Editing an antibody against a putative addiction module antidote protein

The starting design is an antibody Fv whose heavy chain (HC) and light chain (LC) loops sit across short helices and turns of the target, a putative addiction module antidote protein (possibly one domain) from unclassified Candidatus Dependentiae. All structures and binding effects here come from computation, not experiment.

Target: MKRSQAFNDLLVESLKDPQEAIAYLNAVLEDCKDGGQESQAVLLFAFKNVIEAQGGITQLAKKSGLGRESLYKTLSHKGNPKLSTLTTLINAMGFDLKICIPSKR

Starting design: VH: QVQLQQSGTELKKPGASVKISCKATGYSVTNYDMEWIKQRPGHGLEWIGEIFPDEDVTNYNENFKGKATFTANTSSNTVYMQLSSLTSEDSAVYYCARRGRKNPFYYWGQGTLVTVSA VL: DIVMTQSQKFMSTSVGDRVSVTCKASQNIDNDLAWYQEKPGQSPKTLIYSASTRGSGVPDRFTGSASGTDFTLTITNVQSEDLAEYFCQQDYKEPFTFGGGTKLEIK

Modelled complex:
């Protein structure tokens, strides 16, 4: 799916609010329950958008000590991080993973 | 063709400082990260740190904080590393090496020998 | 720090043989592993990056593979010019540490 630059700029700006970022990521996770390759790429791209709102990949690398090139590879269309890498990334972004019971509807 | 040309051999006394240059040709230093590596006989290779010239960001191995300082002069397409308060432990060959994103292919400089002796 | 271990410091082989140089990471580094070749009197040369991708101009007889945190550089049809020291390095997390090196001797 292609987006205009103006749309991406508005999206990234809205994601600077942590509550908007969490809602955005959770919405993407709900759409990506099938576990397919395309769903994984969409999820990783959503993480990239939130990271951009937080100051970009370079700043995340500096704060976390994660390699900048490793982050670019993880967040690429073909990224396939191991579970420990994904957990490390989520915590570096300032979020936690939690398991919840789906809402009825 | 990508080349990294480093400055020449340095002979220094303890307590002095040295500044090693790494001039890039065949690309702009603002398009790639530059890494610095130390090699001492019997001690293998040690990552000193890196500079991202496009964002003016530096990262240092904790062991080299206060020892090494990276700078870039984008108009001369050159990256520098300064080593301060030299001791005999700083005697080594020092390399600069380029790093990329989609095709992270390292190009290495020829190395700069620094010898620190009283 | 992530420790990169090359358990064999020296290996000897013959022209035409197949040899494998191993490197083990102390924790997960995904596939963020490079292999370097350092010939006497020369600066290091990147052979493999991202665990299995050959650098430009690197012969097909050099291949990289990974299983968990165990990484392998395999050289088939070894040539006399392969006399070198081989290093692994991770770029997953700072500091980007190197293995201790493996010197390959060719009879």
């Amino acid at each position: 799916m292609k987006r205009s630059q103006a749309f991406n700029d508005l999206l990234v700006e809205s994601l600077k609010d942590p509550q908007e970022a969490i809602a955005y990521l959770n919405a993407v996770l709900e759409d990506c329950k099938d576990g397919g390759q395309e769903s994984q790429a969409v999820l990783l791209f959503a993480f990239k958008n939130v990271i951009e709102a937080q100051g970009g990949i370079t700043q995340l690398a500096k704060k976390s000590g994660l390699g900048r090139e490793s982050l670019y590879k993880t967040l690429s269309h073909k990224g396939n991080p191991k579970l420990s890498t994904l957990t490390t990334l989520i915590n570096a972004m300032g979020f936690d993973l939690k398991i919840c019971i789906p809402s009825k509807r | 063709q990508v080349q990294l040309q480093q400055s020449g051999t340095e002979l220094k006394k303890p307590g002095a400082s040295v500044k090693i240059s790494c001039k890039a040709t065949g690309y702009s230093v603002t398009n790639y990260d530059m890494e610095w590596i130390k090699q001492r006989p019997g001690h293998g290779l040690e990552w000193i740190g890196e500079i991202f010239p496009d964002e003016d960001v530096t990262n240092y191995n904790e062991n080299f904080k206060g020892k090494a300082t990276f700078t870039a002069n984008t108009s001369s397409n050159t990256v520098y590393m300064q080593l301060s308060s030299l001791t005999s432990e700083d005697s080594a060959v020092y390399y600069c090496a380029r790093r990329g994103r989609k095709n992270p292919f390292y190009y290495w400089g020829q190395g700069t020998l620094v010898t620190v002796s009283a | 720090d992530i420790v990169m271990t090359q358990s064999q410091k020296f290996m000897s082989t013959s022209v035409g043989d197949r040899v494998s140089v191993t490197c083990k990471a102390s924790q997960n580094i995904d596939n963020d592993l490079a292999w370097y070749q350092e010939k006497p009197g020369q600066s290091p040369k990147t052979l493999i990056y991202s665990a299995s991708t050959r650098g430009s101009g690197v012969p097909d007889r050099f291949t990289g593979s990974a299983s968990g945190t165990d990484f392998t550089l395999t050289i088939t049809n070894v040539q006399s010019e392969d006399l070198a020291e081989y290093f692994c390095q991770q770029d997953y997390k700072e500091p980007f540490t190197f293995g201790g090196g493996t010197k390959l001797e060719i009879k």

Numbering is sequential along each chain, and residues without HC or LC are the target's. HC Asp33 and HC Glu55 form salt bridges with Arg68, while CDR-H3 meets Glu69 and Tyr72. LC Asp32 holds Ser70 and Lys73, LC Asn28 and LC Asp30 hydrogen-bond to Thr85, and CDR-L3 pairs with the backbone of Gly65 and Gly67. Each step is compared with the running best, initially this design.

Step 1. What happens with HC Pro104Asp and HC Phe105Met in CDR-H3, plus LC Asp32Asn in CDR-L1?

Result: Computed binding goes up, and all three edits carry forward. Neutral LC Asn32 keeps the Ser70 contact and trades the Lys73 salt bridge for a hydrogen bond. Neither HC position steadily touches the target, so any contribution from them is probably indirect.

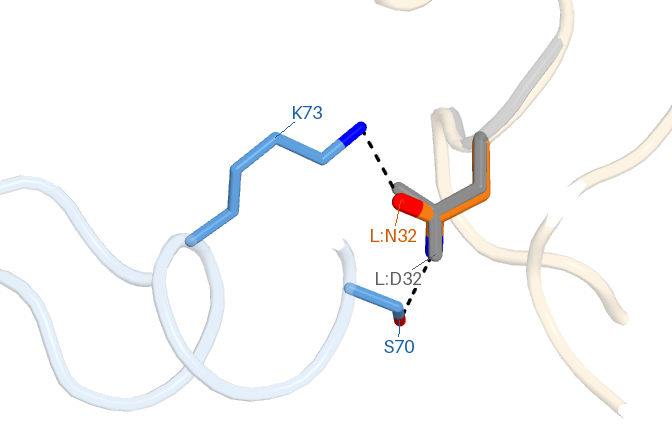
LC Asp32Asn beside Ser70 and Lys73, with the old side chain gray, the new one orange and target residues blue. The close-ups each come from a single predicted structure, whose polar contacts are dashed; the text counts only contacts that most of the models share.

Step 2. What does LC Asp91Asn do in CDR-L3?

Result: The modelled interaction gets stronger, giving a new running best. LC Asp91 only grazed the target, whereas the asparagine's backbone hydrogen-bonds to Ser70. HC Lys102 also settles against Tyr72 and Lys73, and HC Asn103 against Glu69. Removing a negative charge near Glu69 may permit this fit.

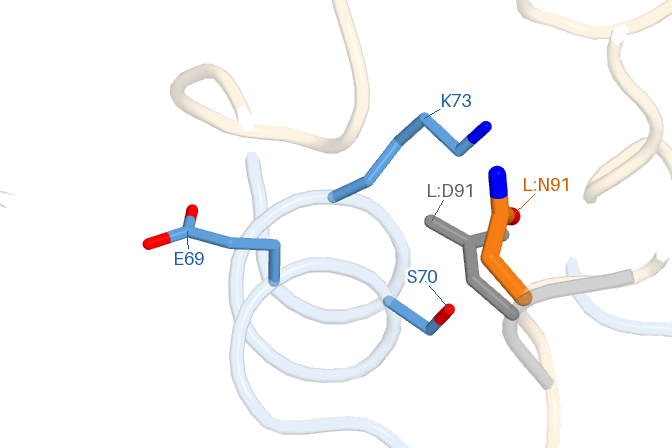
LC Asp91Asn with Glu69, Ser70 and Lys73.

Step 3. How do HC Phe52Asp in CDR-H2 and LC Asp30Leu fare?

Result: They are predicted to be very harmful, and the model cannot place the binder reliably. HC Phe52 had rested against Arg68, and LC Asp30 had hydrogen-bonded to Thr85 and the Lys82 backbone, which a leucine side chain cannot do. Either change could be responsible.

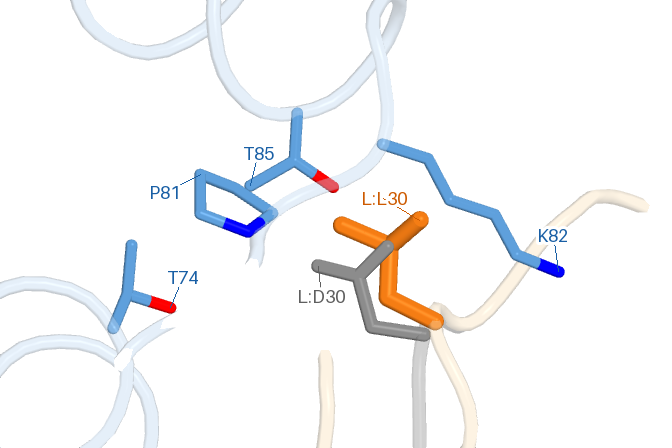
LC Asp30Leu overlaid on the earlier pose, near Pro81, Lys82 and Thr85.

Step 4. What follows from HC Gly100Thr and HC Arg101Lys?

Result: Computed binding falls sharply, with no trustworthy pose. HC Gly100 only brushed Glu69, and HC Arg101 sat near the like-charged Arg68. These contacts explain little, though threonine might disturb a loop shape that needs glycine.

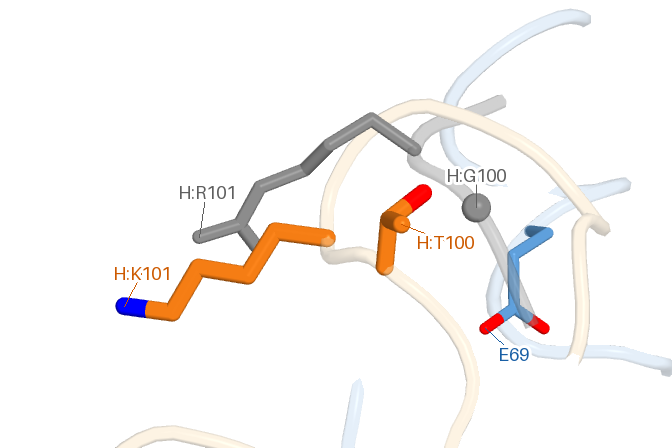
HC Gly100Thr and HC Arg101Lys near Glu69.

Step 5. What about LC Asn31Gln with LC Asn91Thr?

Result: The modelled interaction gets much weaker. Locally little changes: LC Gln31 still skims Lys73, and LC Thr91 keeps the backbone bond to Ser70. HC Lys102, however, loses its backbone bond to Glu69, suggesting a shift between the loops.

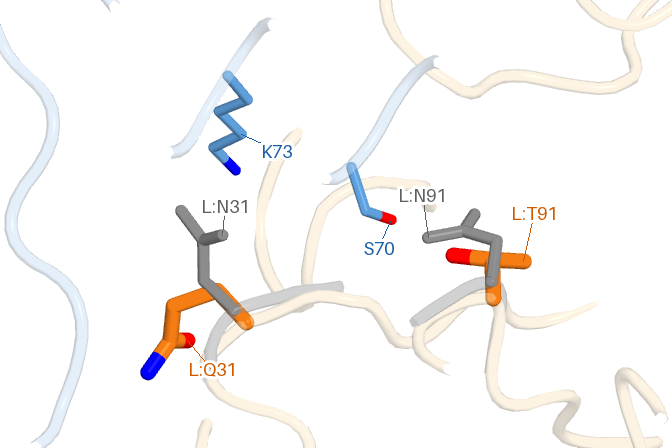
LC Asn31Gln and LC Asn91Thr with Ser70 and Lys73.

Step 6. How does the design respond to HC Asn59Pro and HC Gly100Tyr?

Result: Computed binding goes far down. Proline loses the hydrogen bond HC Asn59 made to Lys62, and neighboring HC Thr58 loses its backbone bond there too. The bulky tyrosine only grazes Glu69 and Lys73, offering little in return.

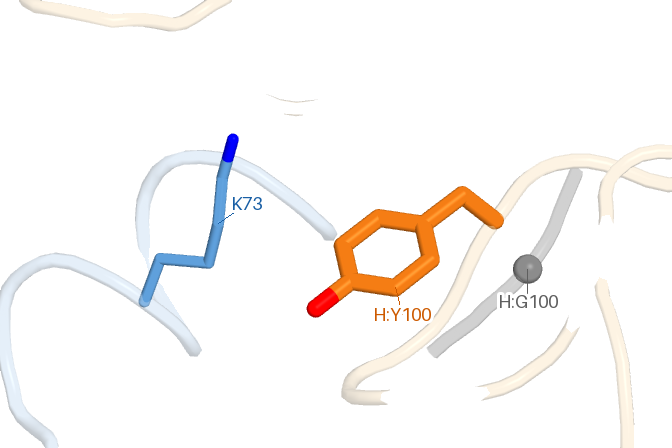
HC Gly100Tyr near Lys73.

Step 7. What comes of LC Asp30Ser with LC Tyr92Gly?

Result: This pair is predicted to be very harmful and leaves the pose uncertain. Both original residues hydrogen-bonded to Thr85, and the tyrosine also leaned on Leu66. Shrinking both probably strips support from this patch.

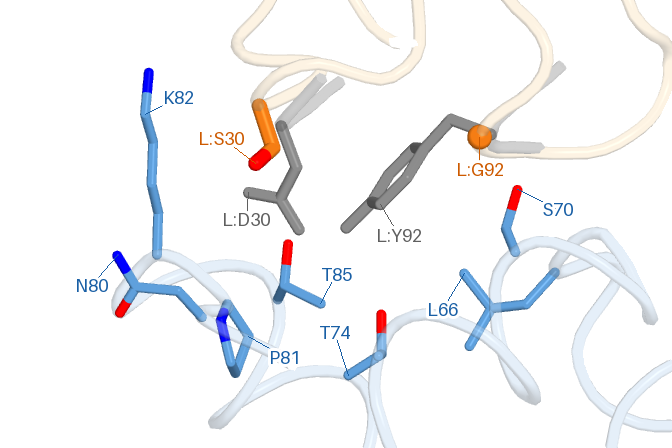
LC Asp30Ser and LC Tyr92Gly overlaid on the earlier pose, near Leu66, Lys82 and Thr85.

Step 8. What is the effect of HC Asn103Gln, which adds one methylene?

Result: The modelled interaction weakens greatly. The asparagine lay against Glu69 and hydrogen-bonded to Ser70, but glutamine makes no lasting contact. HC Lys102 also lets go of Glu69, Tyr72 and Lys73. The longer amide apparently does not fit.

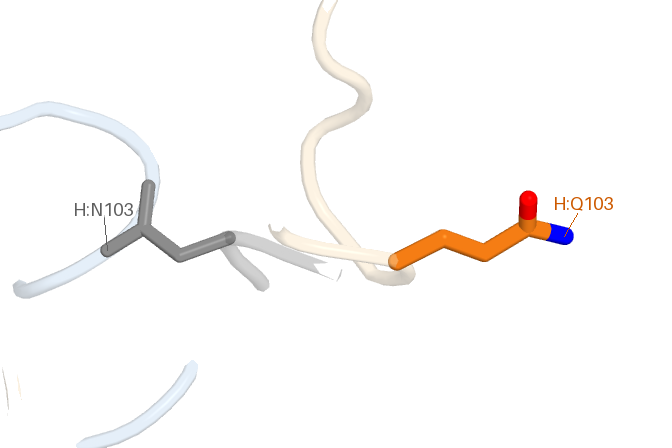
HC Asn103Gln, with the old binder overlaid on the new pose and no target residue close enough to draw.

Step 9. What does LC Glu94Ser do?

Result: Computed binding goes down. Serine keeps the backbone pairing with Gly65 and adds a side-chain bond to it, while HC Asn59 loses its bond to Lys62. The local contacts do not explain the decline.

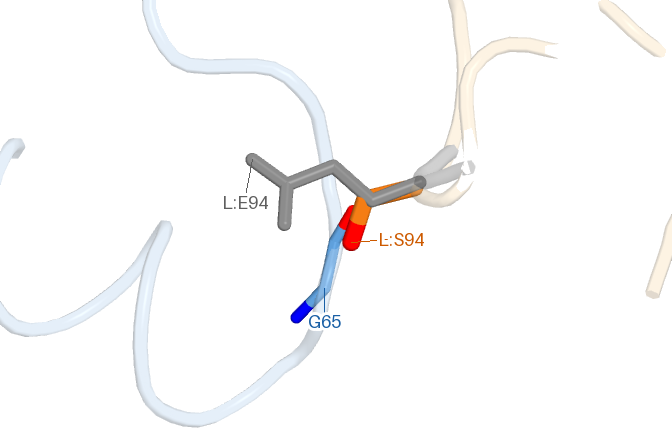
LC Glu94Ser beside Gly65.

Step 10. And LC Lys93Leu, next door?

Result: This edit is predicted to be harmful. Lysine only skimmed the stretch from Ser64 to Gly67, whereas leucine presses against Gly65 and Leu66. Closer hydrophobic contact brings no predicted gain here, for reasons the contacts leave unclear.

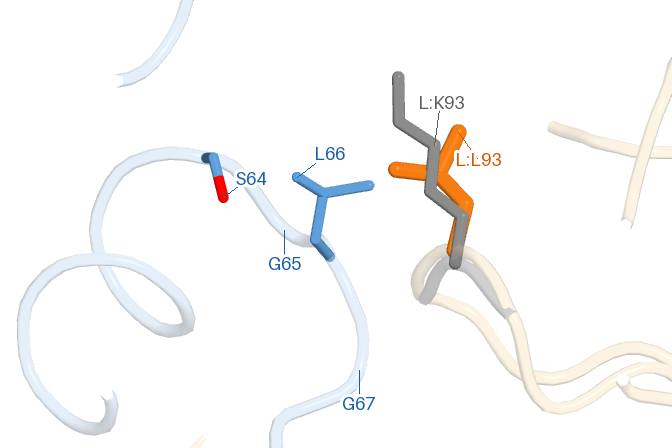
LC Lys93Leu along Ser64, Gly65, Leu66 and Gly67.

Step 11. How do HC Asn59Trp, HC Arg99Asn and HC Lys102Arg fare together?

Result: The modelled interaction gets weaker. Tryptophan spreads over Thr58, Lys62 and Arg68 but gives up the Lys62 hydrogen bond. HC Asn99 scarcely reaches Glu69, and HC Arg102 retains only Lys73. HC Asn103 and LC Asn91 also lose their Ser70 bonds, so a looser central grip may outweigh the new surface.

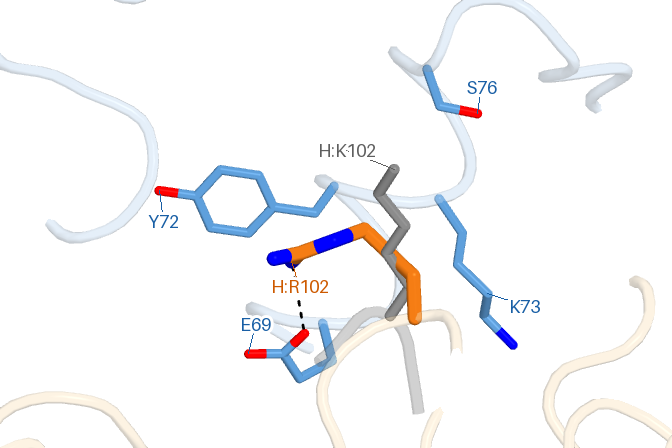
HC Lys102Arg with Glu69, Tyr72 and Lys73.

Step 12. What happens with HC Lys102Gln and the reversion LC Asn32Asp?

Result: Computed binding goes up, and both edits join the running best. Glutamine keeps the backbone bond to Glu69 and the contacts with Tyr72 and Lys73, without placing a positive charge beside Lys73. LC Asp32 restores the Lys73 salt bridge. Both plausibly suit that lysine, though their shares cannot be separated. The reversion also suggests that step 1 owed its gain to the HC edits.

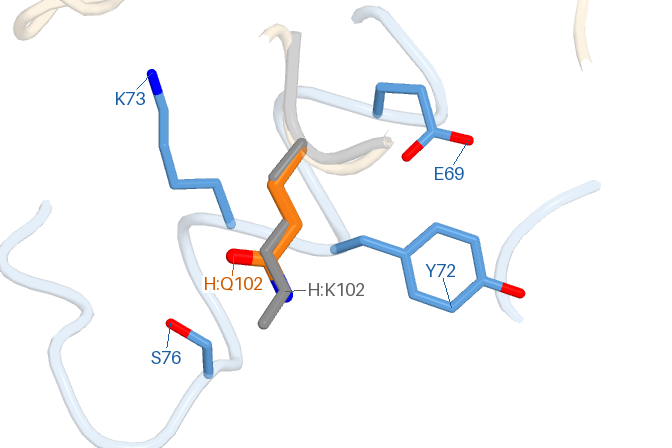
HC Lys102Gln with Glu69, Tyr72 and Lys73.

Step 13. What do HC Asp33Asn, LC Asp30Glu and LC Phe96Tyr do?

Result: Though conservative, they are predicted to be very harmful, and no dependable pose emerges. They remove the charge paired with Arg68, lengthen the acid fitted against Lys82 and Thr85, and add a hydroxyl to the ring touching Gly67. Any could matter.

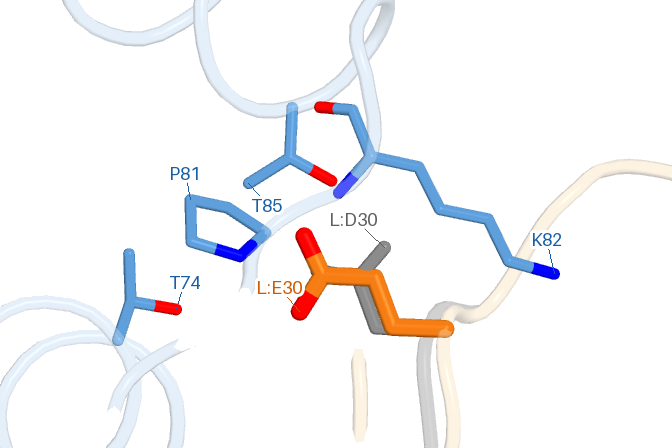
LC Asp30Glu overlaid on the earlier pose, near Pro81, Lys82 and Thr85.

Step 14. What about LC Glu94Gln?

Result: It is predicted to be harmless, but without a gain it is not kept. Glutamine preserves the backbone pairing with Gly65 and nestles against it. Given the serine outcome, length may matter more here than charge.

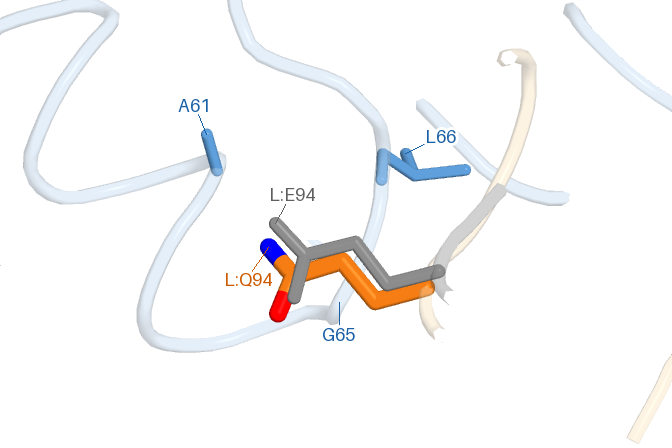
LC Glu94Gln near Ala61, Gly65 and Leu66.

Step 15. What follows from HC Gly100Ser with LC Asp32Tyr?

Result: Computed binding drops steeply. Tyrosine reaches Thr74 with a hydrogen bond but forfeits the Ser70 bond and Lys73 salt bridge. HC Ser100 makes no stable contact, and HC Arg99 and HC Gln102 lose their hold on Glu69.

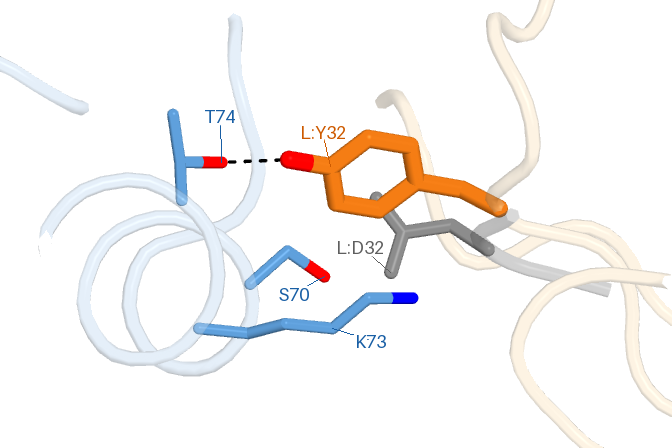
LC Asp32Tyr with Ser70, Lys73 and Thr74.

Step 16. How does LC Tyr92His fare?

Result: The modelled interaction is about unchanged, so the running best stands. Histidine keeps tyrosine's contacts with Leu66, Gly67 and Thr85 and adds a hydrogen bond to Ser70. Either polar ring seems to serve.

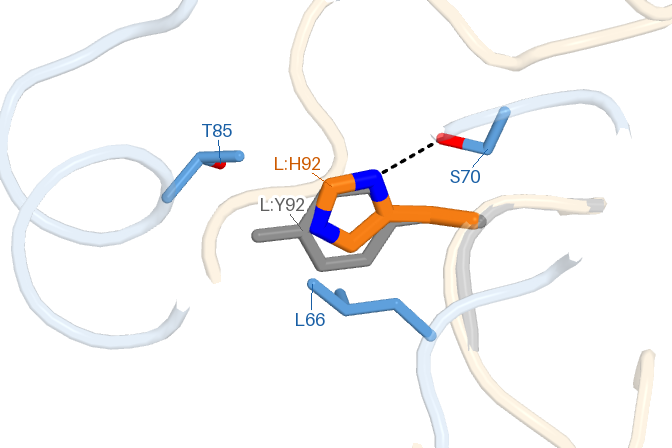
LC Tyr92His among Leu66, Ser70 and Thr85.

Step 17. What comes of LC Asn31Val with LC Glu94Asp?

Result: The modelled interaction becomes far weaker. Valine cannot make the hydrogen bond LC Asn31 now offers Lys73, and LC Tyr92 loses its bond to Thr85. The shorter LC Asp94 still pairs with Gly65, but its effect is not isolated.

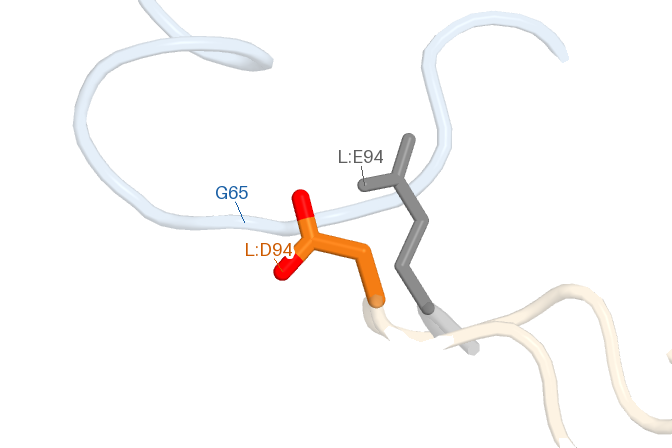
LC Glu94Asp beside Gly65.

Step 18. What does LC Asn28Tyr do?

Result: Computed binding goes down sharply. Tyrosine still touches Lys82 but loses asparagine's hydrogen bonds to Ser84 and Thr85. LC Asp30 also loses its bonds to Lys82 and Thr85, suggesting that the ring disrupts a shared polar network.

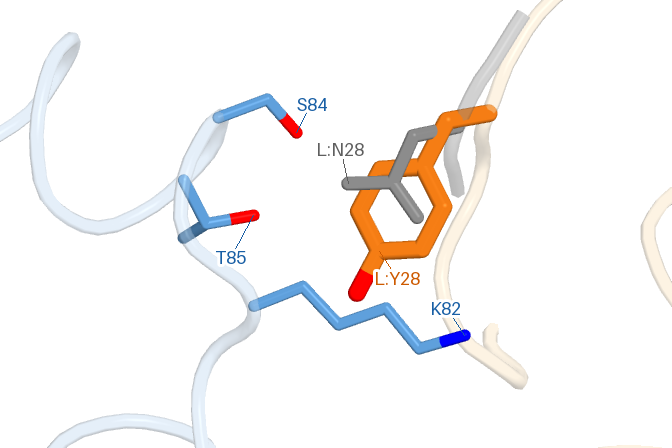
LC Asn28Tyr with Lys82, Ser84 and Thr85.

The overall best is the step 12 design, which carries HC Lys102Gln, HC Pro104Asp, HC Phe105Met and LC Asp91Asn. Its interface is modelled with confidence, and its predicted binding is far stronger than the starting design's.

Final design: VH: QVQLQQSGTELKKPGASVKISCKATGYSVTNYDMEWIKQRPGHGLEWIGEIFPDEDVTNYNENFKGKATFTANTSSNTVYMQLSSLTSEDSAVYYCARRGRQNDMYYWGQGTLVTVSA VL: DIVMTQSQKFMSTSVGDRVSVTCKASQNIDNDLAWYQEKPGQSPKTLIYSASTRGSGVPDRFTGSASGTDFTLTITNVQSEDLAEYFCQQNYKEPFTFGGGTKLEIK

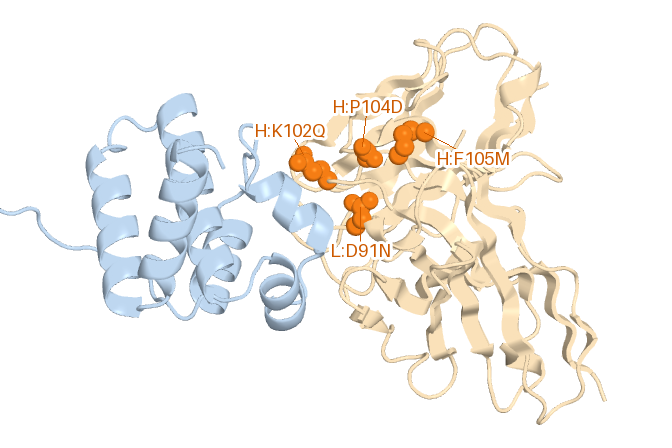
The final complex, with the target pale blue, the binder pale orange and side chains that differ from the start as orange spheres.

Against this target, the predictions favor closely fitted polar side chains. Lys82, Ser84 and Thr85 suit the short LC Asn28 and LC Asp30, alongside a polar ring at LC 92. Ser70 and Lys73 suit LC Asn31, LC Asp32 and neutral LC Asn91. The helix bearing Glu69 and Tyr72 is met by HC Arg99, HC Gln102 and the compact HC Asn103. Arg68 pairs with HC Asp33 and rests against HC Phe52, while HC Asn59 bonds to Lys62. Gly65 takes a backbone bond from LC 94, preferably glutamate or glutamine.

The predictions argue against lengthening HC Asn103, putting leucine at LC 93 or trading hydrogen bonds for aromatic bulk. HC Gly100 and LC Asp30 are safest left alone: every replacement came with a large predicted loss, though always alongside other edits. Extra salt bridges to Arg68 are a poor guide, since they often appear in designs with weaker computed binding.